User: An arginine sits in a loop among the helices of this site, next to an antibody Fv's light chain. The target is a bacteriocin immunity protein from Lactiplantibacillus, possibly one domain of it. How do mutations in the Fv affect the pairing?

Target: MFLKSKRPAILNQVGDLVQNSTISPAERQLLLAAQKGLASGHYDEQVAQQLKRQLSVLAMNRHLTPAMTSFFIELSRQYLGYGQRGMVSLW

Starting Fv: VH: QVQLPESGPRLVKPSETLSLTCSVSGESITNEVNLWTWIRQHPGKGLEWIGNIYHTGTTQYSPSLKTRLTISIDTSKNQFYLRLNSATAADTAVYYCARRTLTLGSSGRAAWIIDVWGQGTTVTVSS VL: DIVMTQSPLSLPVTPGEPASISCRSSQSVGDSGGYSYLDWYLQKPGQSPQLLIYLVSNRASGVPDRFSGSGSGTYFTLKISRVEAEDVGVYYCMQSYQQLYTFGQGTKVEIK

Modelled complex:
Amino acid sequence: MFLKSKRPAILNQVGDLVQNSTISPAERQLLLAAQKGLASGHYDEQVAQQLKRQLSVLAMNRHLTPAMTSFFIELSRQYLGYGQRGMVSLW
Amino acid sequence: QVQLPESGPRLVKPSETLSLTCSVSGESITNEVNLWTWIRQHPGKGLEWIGNIYHTGTTQYSPSLKTRLTISIDTSKNQFYLRLNSATAADTAVYYCARRTLTLGSSGRAAWIIDVWGQGTTVTVSS
Amino acid sequence: DIVMTQSPLSLPVTPGEPASISCRSSQSVGDSGGYSYLDWYLQKPGQSPQLLIYLVSNRASGVPDRFSGSGSGTYFTLKISRVEAEDVGVYYCMQSYQQLYTFGQGTKVEIK
């Protein structure tokens, strides 16, 4: 019997990105908060949703670095919208 | 495949409100890398940006239309809307909804590009 | 407002020959890093516009390599190295640097 669902690799990259010398201090602080959330046992979808909201502000202001832009696009692709139609943002 | 059909009345009387709906299919309107956009094309003329809306309800409006313009979003219906008050003949145009999305250029620079367009709907403002 | 001015407004072409369209902005459409937020769109007859080039020189997915973009500052060029019949339509430049996004007036390309 095969288990089809796998945890996407994108949130596993948070630790590596925190150490990336090319990202900004603001981006690093967002990643550190996400890392803390994962370590505290928050669900991946919840951490991803919060991180996407925070990164979208930087994107709108053109403050994303190339590495974080790539990460944000892939994060949004792997965690499309609200699985329960905005439930995370309404809690 | 993402599709953006526009709908609404094709004839609007002067001084009335022009109202259009864009129904987003094939993607959630809440995807954070997207902005949802209205653009119009006047008869025999070029393209004019009207405004954008983000899934949070944050808007950006063309200054020339701002005083008459409302763009709104309903995430539960996967739709966004255009309302233009006090319509005049100058508002006669083909109206497009479109998706602006975040992408990277070869240099690593981020850009917001308009990568999906609706088929367009003609609205005539006439007595 | 940043005004985008295209030249020529009408461009009759012979298939197989090169074509060039220019776009001039009334002020810089670039950031201090030298990157310009200048895109090109094509509207084929009876169709909605489609993206060709973004950030001056990046071809959108599926755009043939006969299309190229260049320029900096306030002057930008779209080139078609060998025009094909399917390339007819109206070409628009657009700046997305400032909030008020503006299009050029369009260049109609048609077979002569």

Advisor: Every structure and binding effect here is inferred by computation, and none is observed. Numbering is sequential along each chain. Antibody residues are marked VH or VL, and unmarked ones, like that arginine, Arg62, are the target's. Each mutant is built on and compared with the reference, the best design so far.

User: What does VH Val33Pro/Leu104Asp do?

Advisor: It is predicted to destabilize the complex severely. In the reference, VH Val33 in CDR-H1 rests against Phe72 and Ile73, and VH Leu104 in CDR-H3 against Thr69 and Ser70. The mutant yields no reliable bound structure. Proline may distort its loop and aspartate may be costly to bury, but their effects cannot be separated.

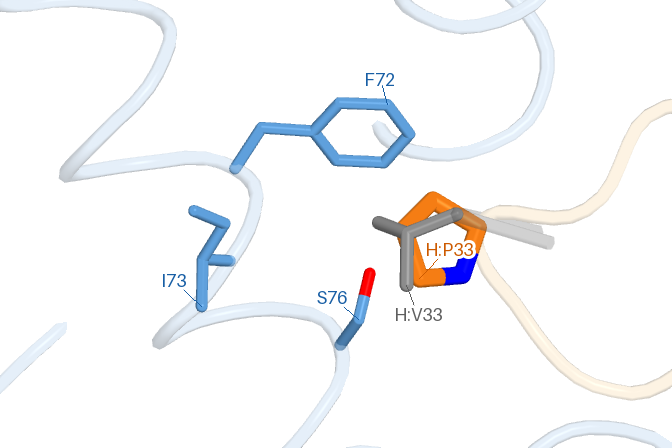
VH Val33Pro near Phe72, Ile73 and Ser76, with the old side chain gray, the new one orange and target residues blue. In every panel, a dashed line is a polar contact in that particular model; the description keeps to bonds found in a majority of the models.

User: And VH Tyr54His with VL Ser96Asp?

Advisor: This mutant is predicted to bind more tightly and becomes the reference. VL Asp96 in CDR-L3 keeps serine's backbone hydrogen bond to Arg62 and adds a salt bridge. VH His54 in CDR-H2 only grazes Ser56, where tyrosine packs, while VH Ser28 gains contact with Leu80 and VH Glu32 with Ser56. The charge pair is a plausible cause, though neither mutation is tested alone.

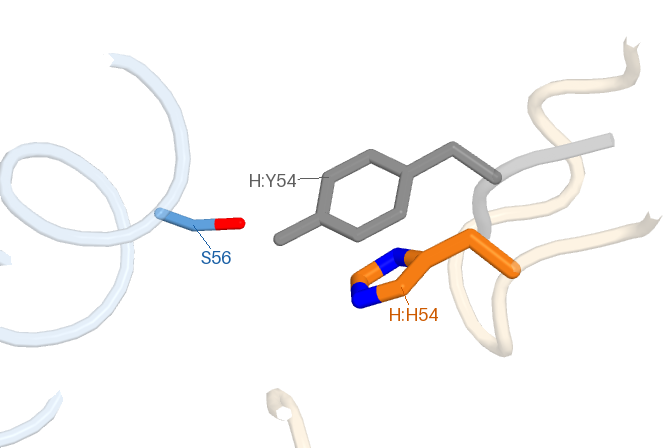
VH Tyr54His beside Ser56.

User: What about VH Arg109Asn in CDR-H3?

Advisor: It is predicted to be neutral, so the reference stays. The arginine only brushes Arg62 and asparagine makes no lasting contact, so little seems to be at stake.

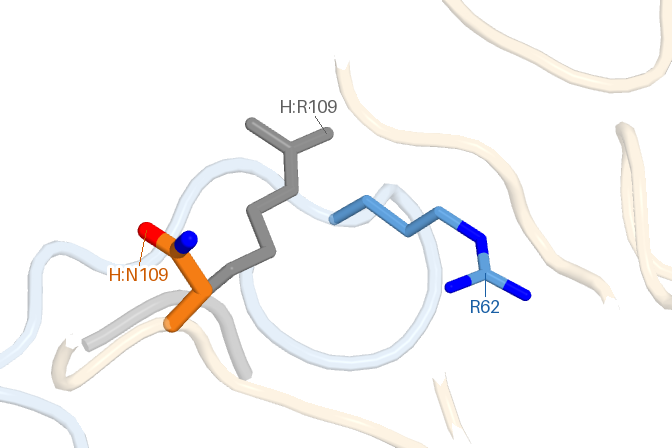
VH Arg109Asn beside Arg62.

User: And VH Gly105Asp, in the same loop?

Advisor: The predicted effect is positive, and the mutation is carried forward. Neither residue touches the target consistently, so contacts do not explain the gain. Replacing a flexible glycine might steady the loop, but that is conjecture.

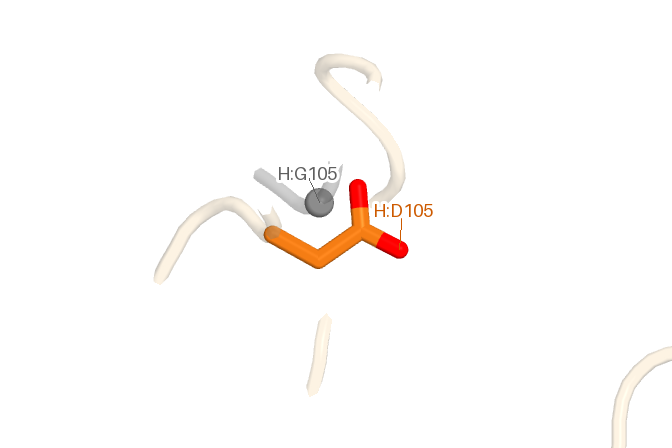
VH Gly105Asp, with no target residue close enough to draw.

User: How does VH Glu32His/Val33Phe fare?

Advisor: It is predicted to be strongly deleterious. VH Glu32 in CDR-H1 lies against Lys52, Arg53, Ser56 and Phe72 and forms a salt bridge with Lys52, whereas the mutant cannot be placed with confidence. Histidine gives up the negative charge and phenylalanine may crowd Phe72 and Ile73; either could be responsible.

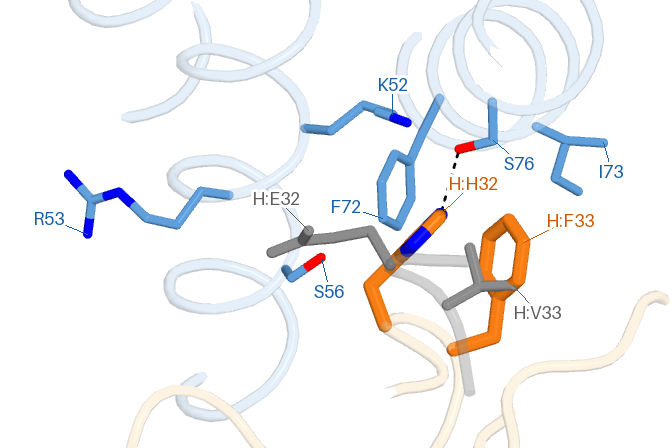
VH Glu32His/Val33Phe with Lys52, Arg53, Ser56, Phe72 and Ile73.

User: What about VH Ser28Ile/Glu32Leu, both in CDR-H1?

Advisor: The pair is predicted to bind far more weakly. Leucine still reaches Lys52, Ser56 and Phe72 but cannot form the salt bridge, and isoleucine hardly meets Leu80, which serine packs against. VH Thr30 also loses its hold on Gly81. The loop seems to sit differently, though neither mutation can be singled out.

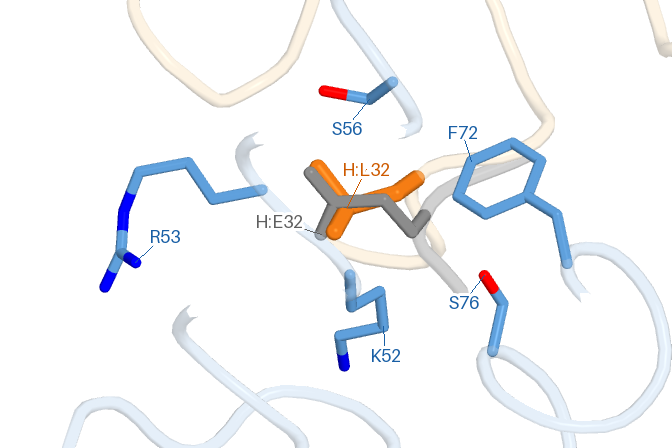
VH Glu32Leu with Lys52, Arg53, Ser56 and Phe72.

User: What happens with VH Thr30Val?

Advisor: The predicted effect is strongly negative. Threonine hydrogen-bonds to the backbone of Gly81, in a target loop, through both its own backbone and its hydroxyl. Valine, similar in shape but lacking the hydroxyl, keeps only the packing. VH Glu32 gains a hydrogen bond to Ser56 but loses its salt bridge, and VH Ser28 leaves Leu80, suggesting that threonine anchors CDR-H1.

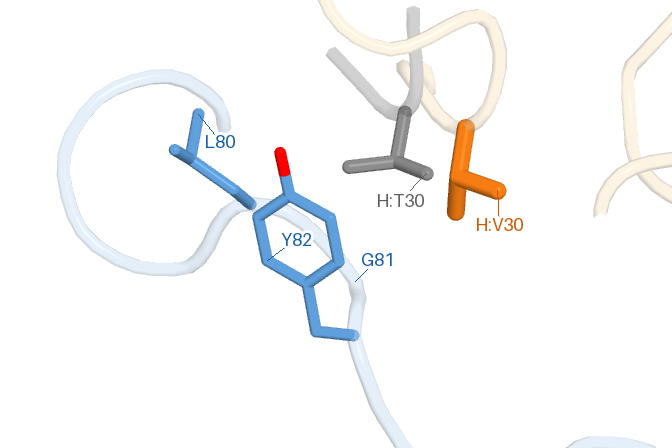
VH Thr30Val with Leu80, Gly81 and Tyr82.

User: And VH Thr30Tyr?

Advisor: It is predicted to destabilize the complex greatly. Tyrosine spreads over Leu80, Gly81 and Tyr82 and hydrogen-bonds to Gln49, yet both bonds to Gly81 disappear, and its neighbors change as they do with valine. The hydroxyl apparently has to be close to the backbone, and broader contact is no substitute.

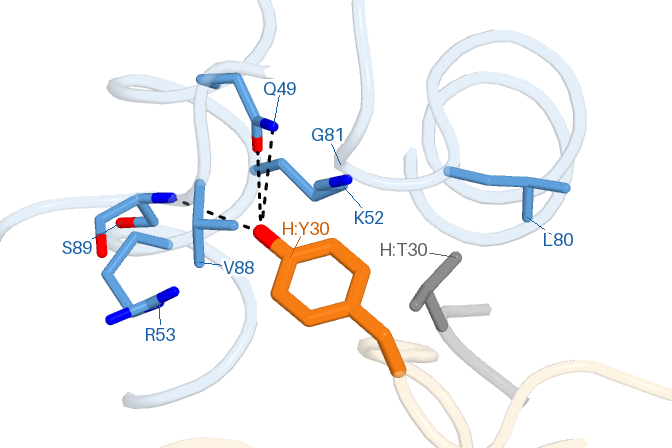
VH Thr30Tyr with Gln49, Leu80 and Gly81.

User: What does VL Tyr37Glu do in CDR-L1?

Advisor: It is predicted to be deleterious. Glutamate contacts Arg62, as tyrosine does, and even adds a salt bridge, but VH Leu35 loses Met60. With VL Asp96 already pairing with Arg62, another acid may be worth less than a ring against the arginine.

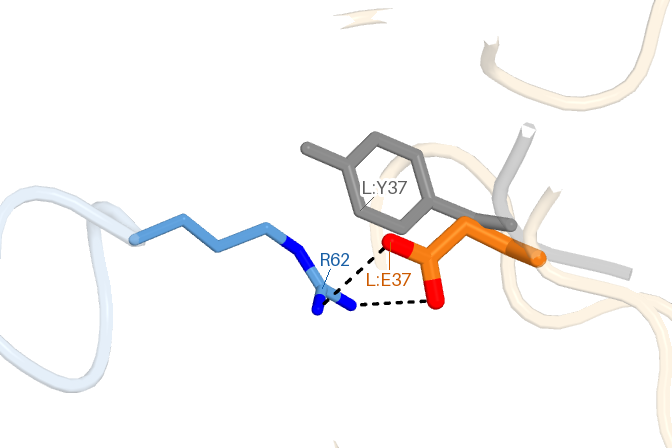
VL Tyr37Glu beside Arg62.

User: How about VL Asp96Tyr?

Advisor: The mutant is predicted to bind more weakly. The backbone hydrogen bond to Arg62 survives, but the salt bridge goes. VH Ala110 also leaves Thr69, and VH Trp112 and VL Gln99 lose hydrogen bonds to the backbone of Ala59 and Met60, respectively. This supports a role for the small acid, through charge, fit or both.

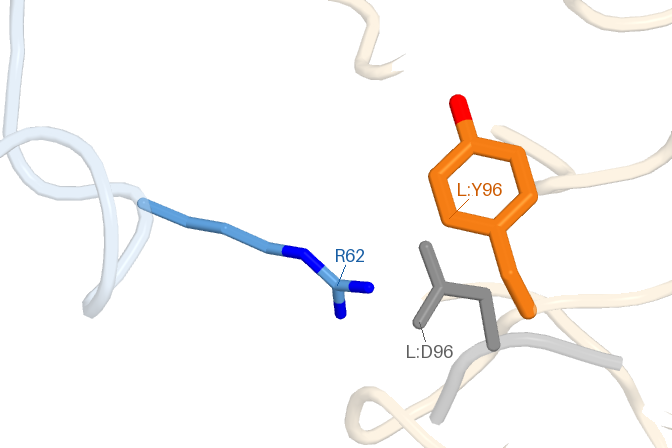
VL Asp96Tyr beside Arg62.

User: What is the effect of VH Trp112Leu in CDR-H3?

Advisor: A large destabilization is predicted. Tryptophan covers Ala59 and Met60 and hydrogen-bonds to the Ala59 backbone, while leucine makes no stable contact. Being hydrophobic is apparently not enough without the reach to meet this helix.

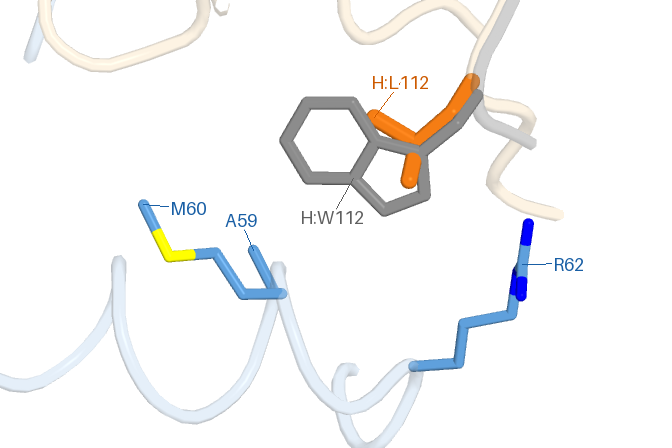
VH Trp112Leu with Ala59, Met60 and Arg62.

User: And VH Leu35Gly in CDR-H1?

Advisor: It is predicted to bind much more weakly. Removing the side chain ends the contact with Met60, and the loss spreads: VH Ser28 leaves Leu80, and VH Thr30 loses its hydrogen bonds to Gly81. Bulk here probably supports the whole loop.

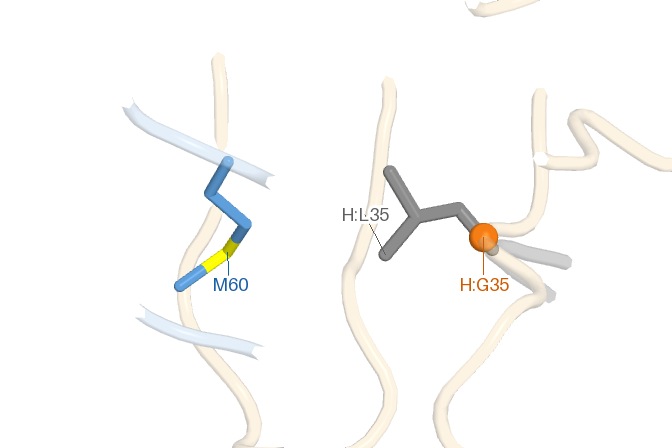
VH Leu35Gly beside Met60.

User: What about VL Tyr37Trp?

Advisor: The predicted effect is negative. Both rings lie against Arg62, and VH Glu32 even gains a hydrogen bond to Ser56, so the contacts leave the loss unexplained. Together with the glutamate mutant, it suggests a preference for tyrosine's particular shape.

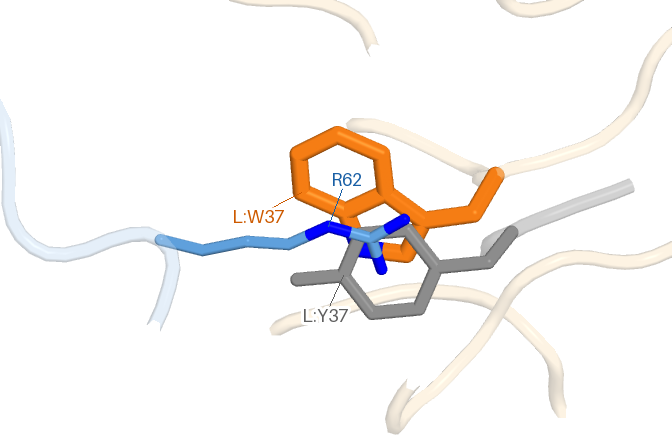
VL Tyr37Trp beside Arg62.

User: How does VH Trp112Phe compare?

Advisor: It is predicted to be neutral, and tryptophan stays. Phenylalanine keeps the packing on Ala59 without the hydrogen bond or the Met60 contact. Given the leucine mutant, an aromatic ring reaching Ala59 seems to be what matters.

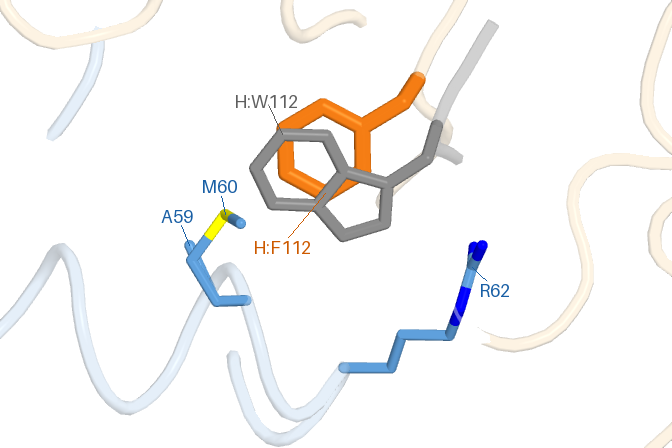
VH Trp112Phe with Ala59, Met60 and Arg62.

User: What does VH Leu35Tyr do?

Advisor: It is predicted to stabilize the complex, making this the reference. Tyrosine only skims Ser56 and Met60, whereas leucine packs on Met60, but VH Glu32 gains a hydrogen bond to Ser56 and VH Trp112 now meets Arg62. The benefit may be indirect, with the ring positioning its neighbors, which also fits the loss with glycine.

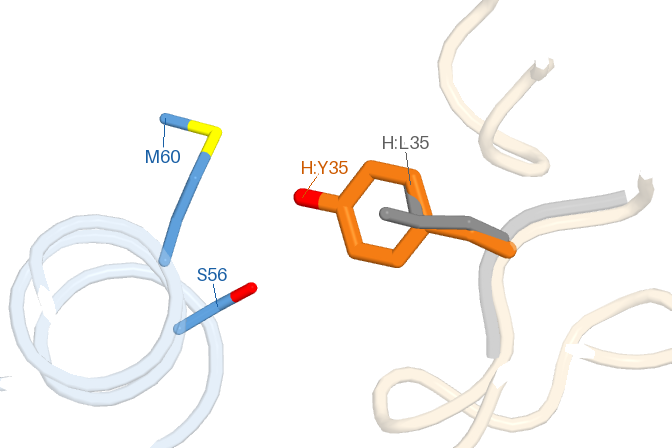
VH Leu35Tyr with Ser56 and Met60.

User: And VH Ser28Tyr with VL Asp96Trp?

Advisor: Together they are predicted to be deleterious. VH Tyr28 keeps serine's contact with Leu80, but VL Trp96 loses both the salt bridge and the backbone bond to Arg62. VH Trp112 leaves Arg62, VL Gln99 loses its bond to Met60, and relieving a like-charge approach between VH Arg100 and Arg62 does not compensate. The pattern resembles VL Asp96Tyr, though VH Tyr28 may contribute.

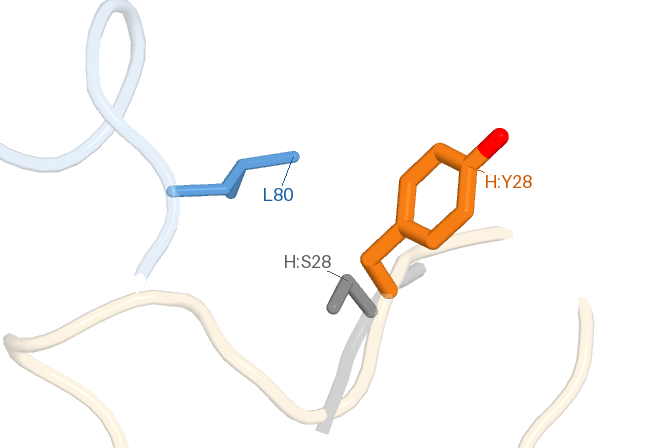
VH Ser28Tyr beside Leu80.

User: What about VL Gly33Asn in CDR-L1?

Advisor: Essentially no change is predicted, and the reference stands. Neither residue makes a persistent contact with the target.

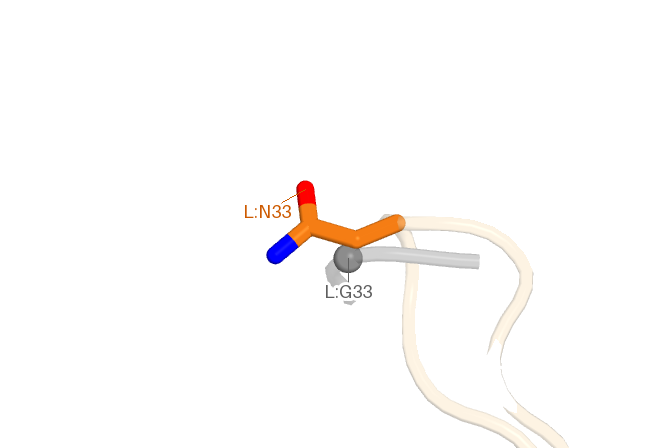
VL Gly33Asn, with no target residue near enough to show.

User: Which design is best overall?

Advisor: The one carrying VH Leu35Tyr/Tyr54His/Gly105Asp and VL Ser96Asp. It is predicted to bind far more tightly than the starting Fv, with a confidently modelled interface.

Final Fv: VH: QVQLPESGPRLVKPSETLSLTCSVSGESITNEVNYWTWIRQHPGKGLEWIGNIHHTGTTQYSPSLKTRLTISIDTSKNQFYLRLNSATAADTAVYYCARRTLTLDSSGRAAWIIDVWGQGTTVTVSS VL: DIVMTQSPLSLPVTPGEPASISCRSSQSVGDSGGYSYLDWYLQKPGQSPQLLIYLVSNRASGVPDRFSGSGSGTYFTLKISRVEAEDVGVYYCMQDYQQLYTFGQGTKVEIK

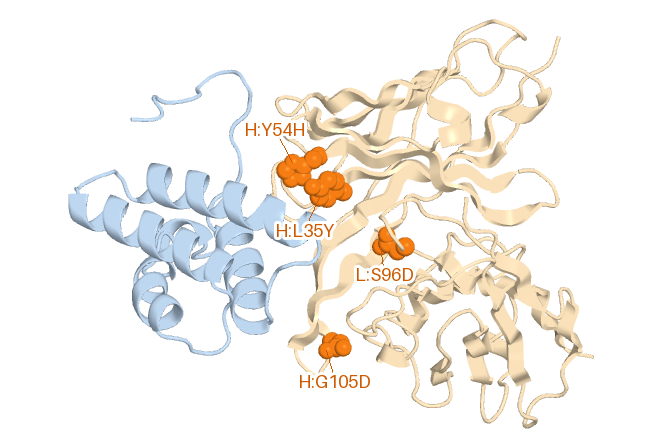
The final complex, with the target pale blue, the Fv pale orange and side chains that differ from the start as orange spheres.

User: What does this target want from a binder?

Advisor: The predictions favor meeting Arg62 with an aspartate at VL 96 and a tyrosine at VL 37. They favor threonine at VH 30 for the Gly81 backbone and an aromatic ring at VH 112 against Ala59. Tyrosine at VH 35 and aspartate at VH 105 help, apparently indirectly.

VH Glu32 pairs with Lys52, while VH Val33, Leu102 and Leu104 cover the helix bearing Thr69, Phe72 and Ile73. These look worth keeping, though VH Leu102 is untested and the others are changed only in pairs.

The predictions disfavor aromatics at VL 96, glutamate or tryptophan at VL 37, glycine at VH 35, leucine at VH 112, and trading the hydrogen bonds of VH Thr30 for more surface contact.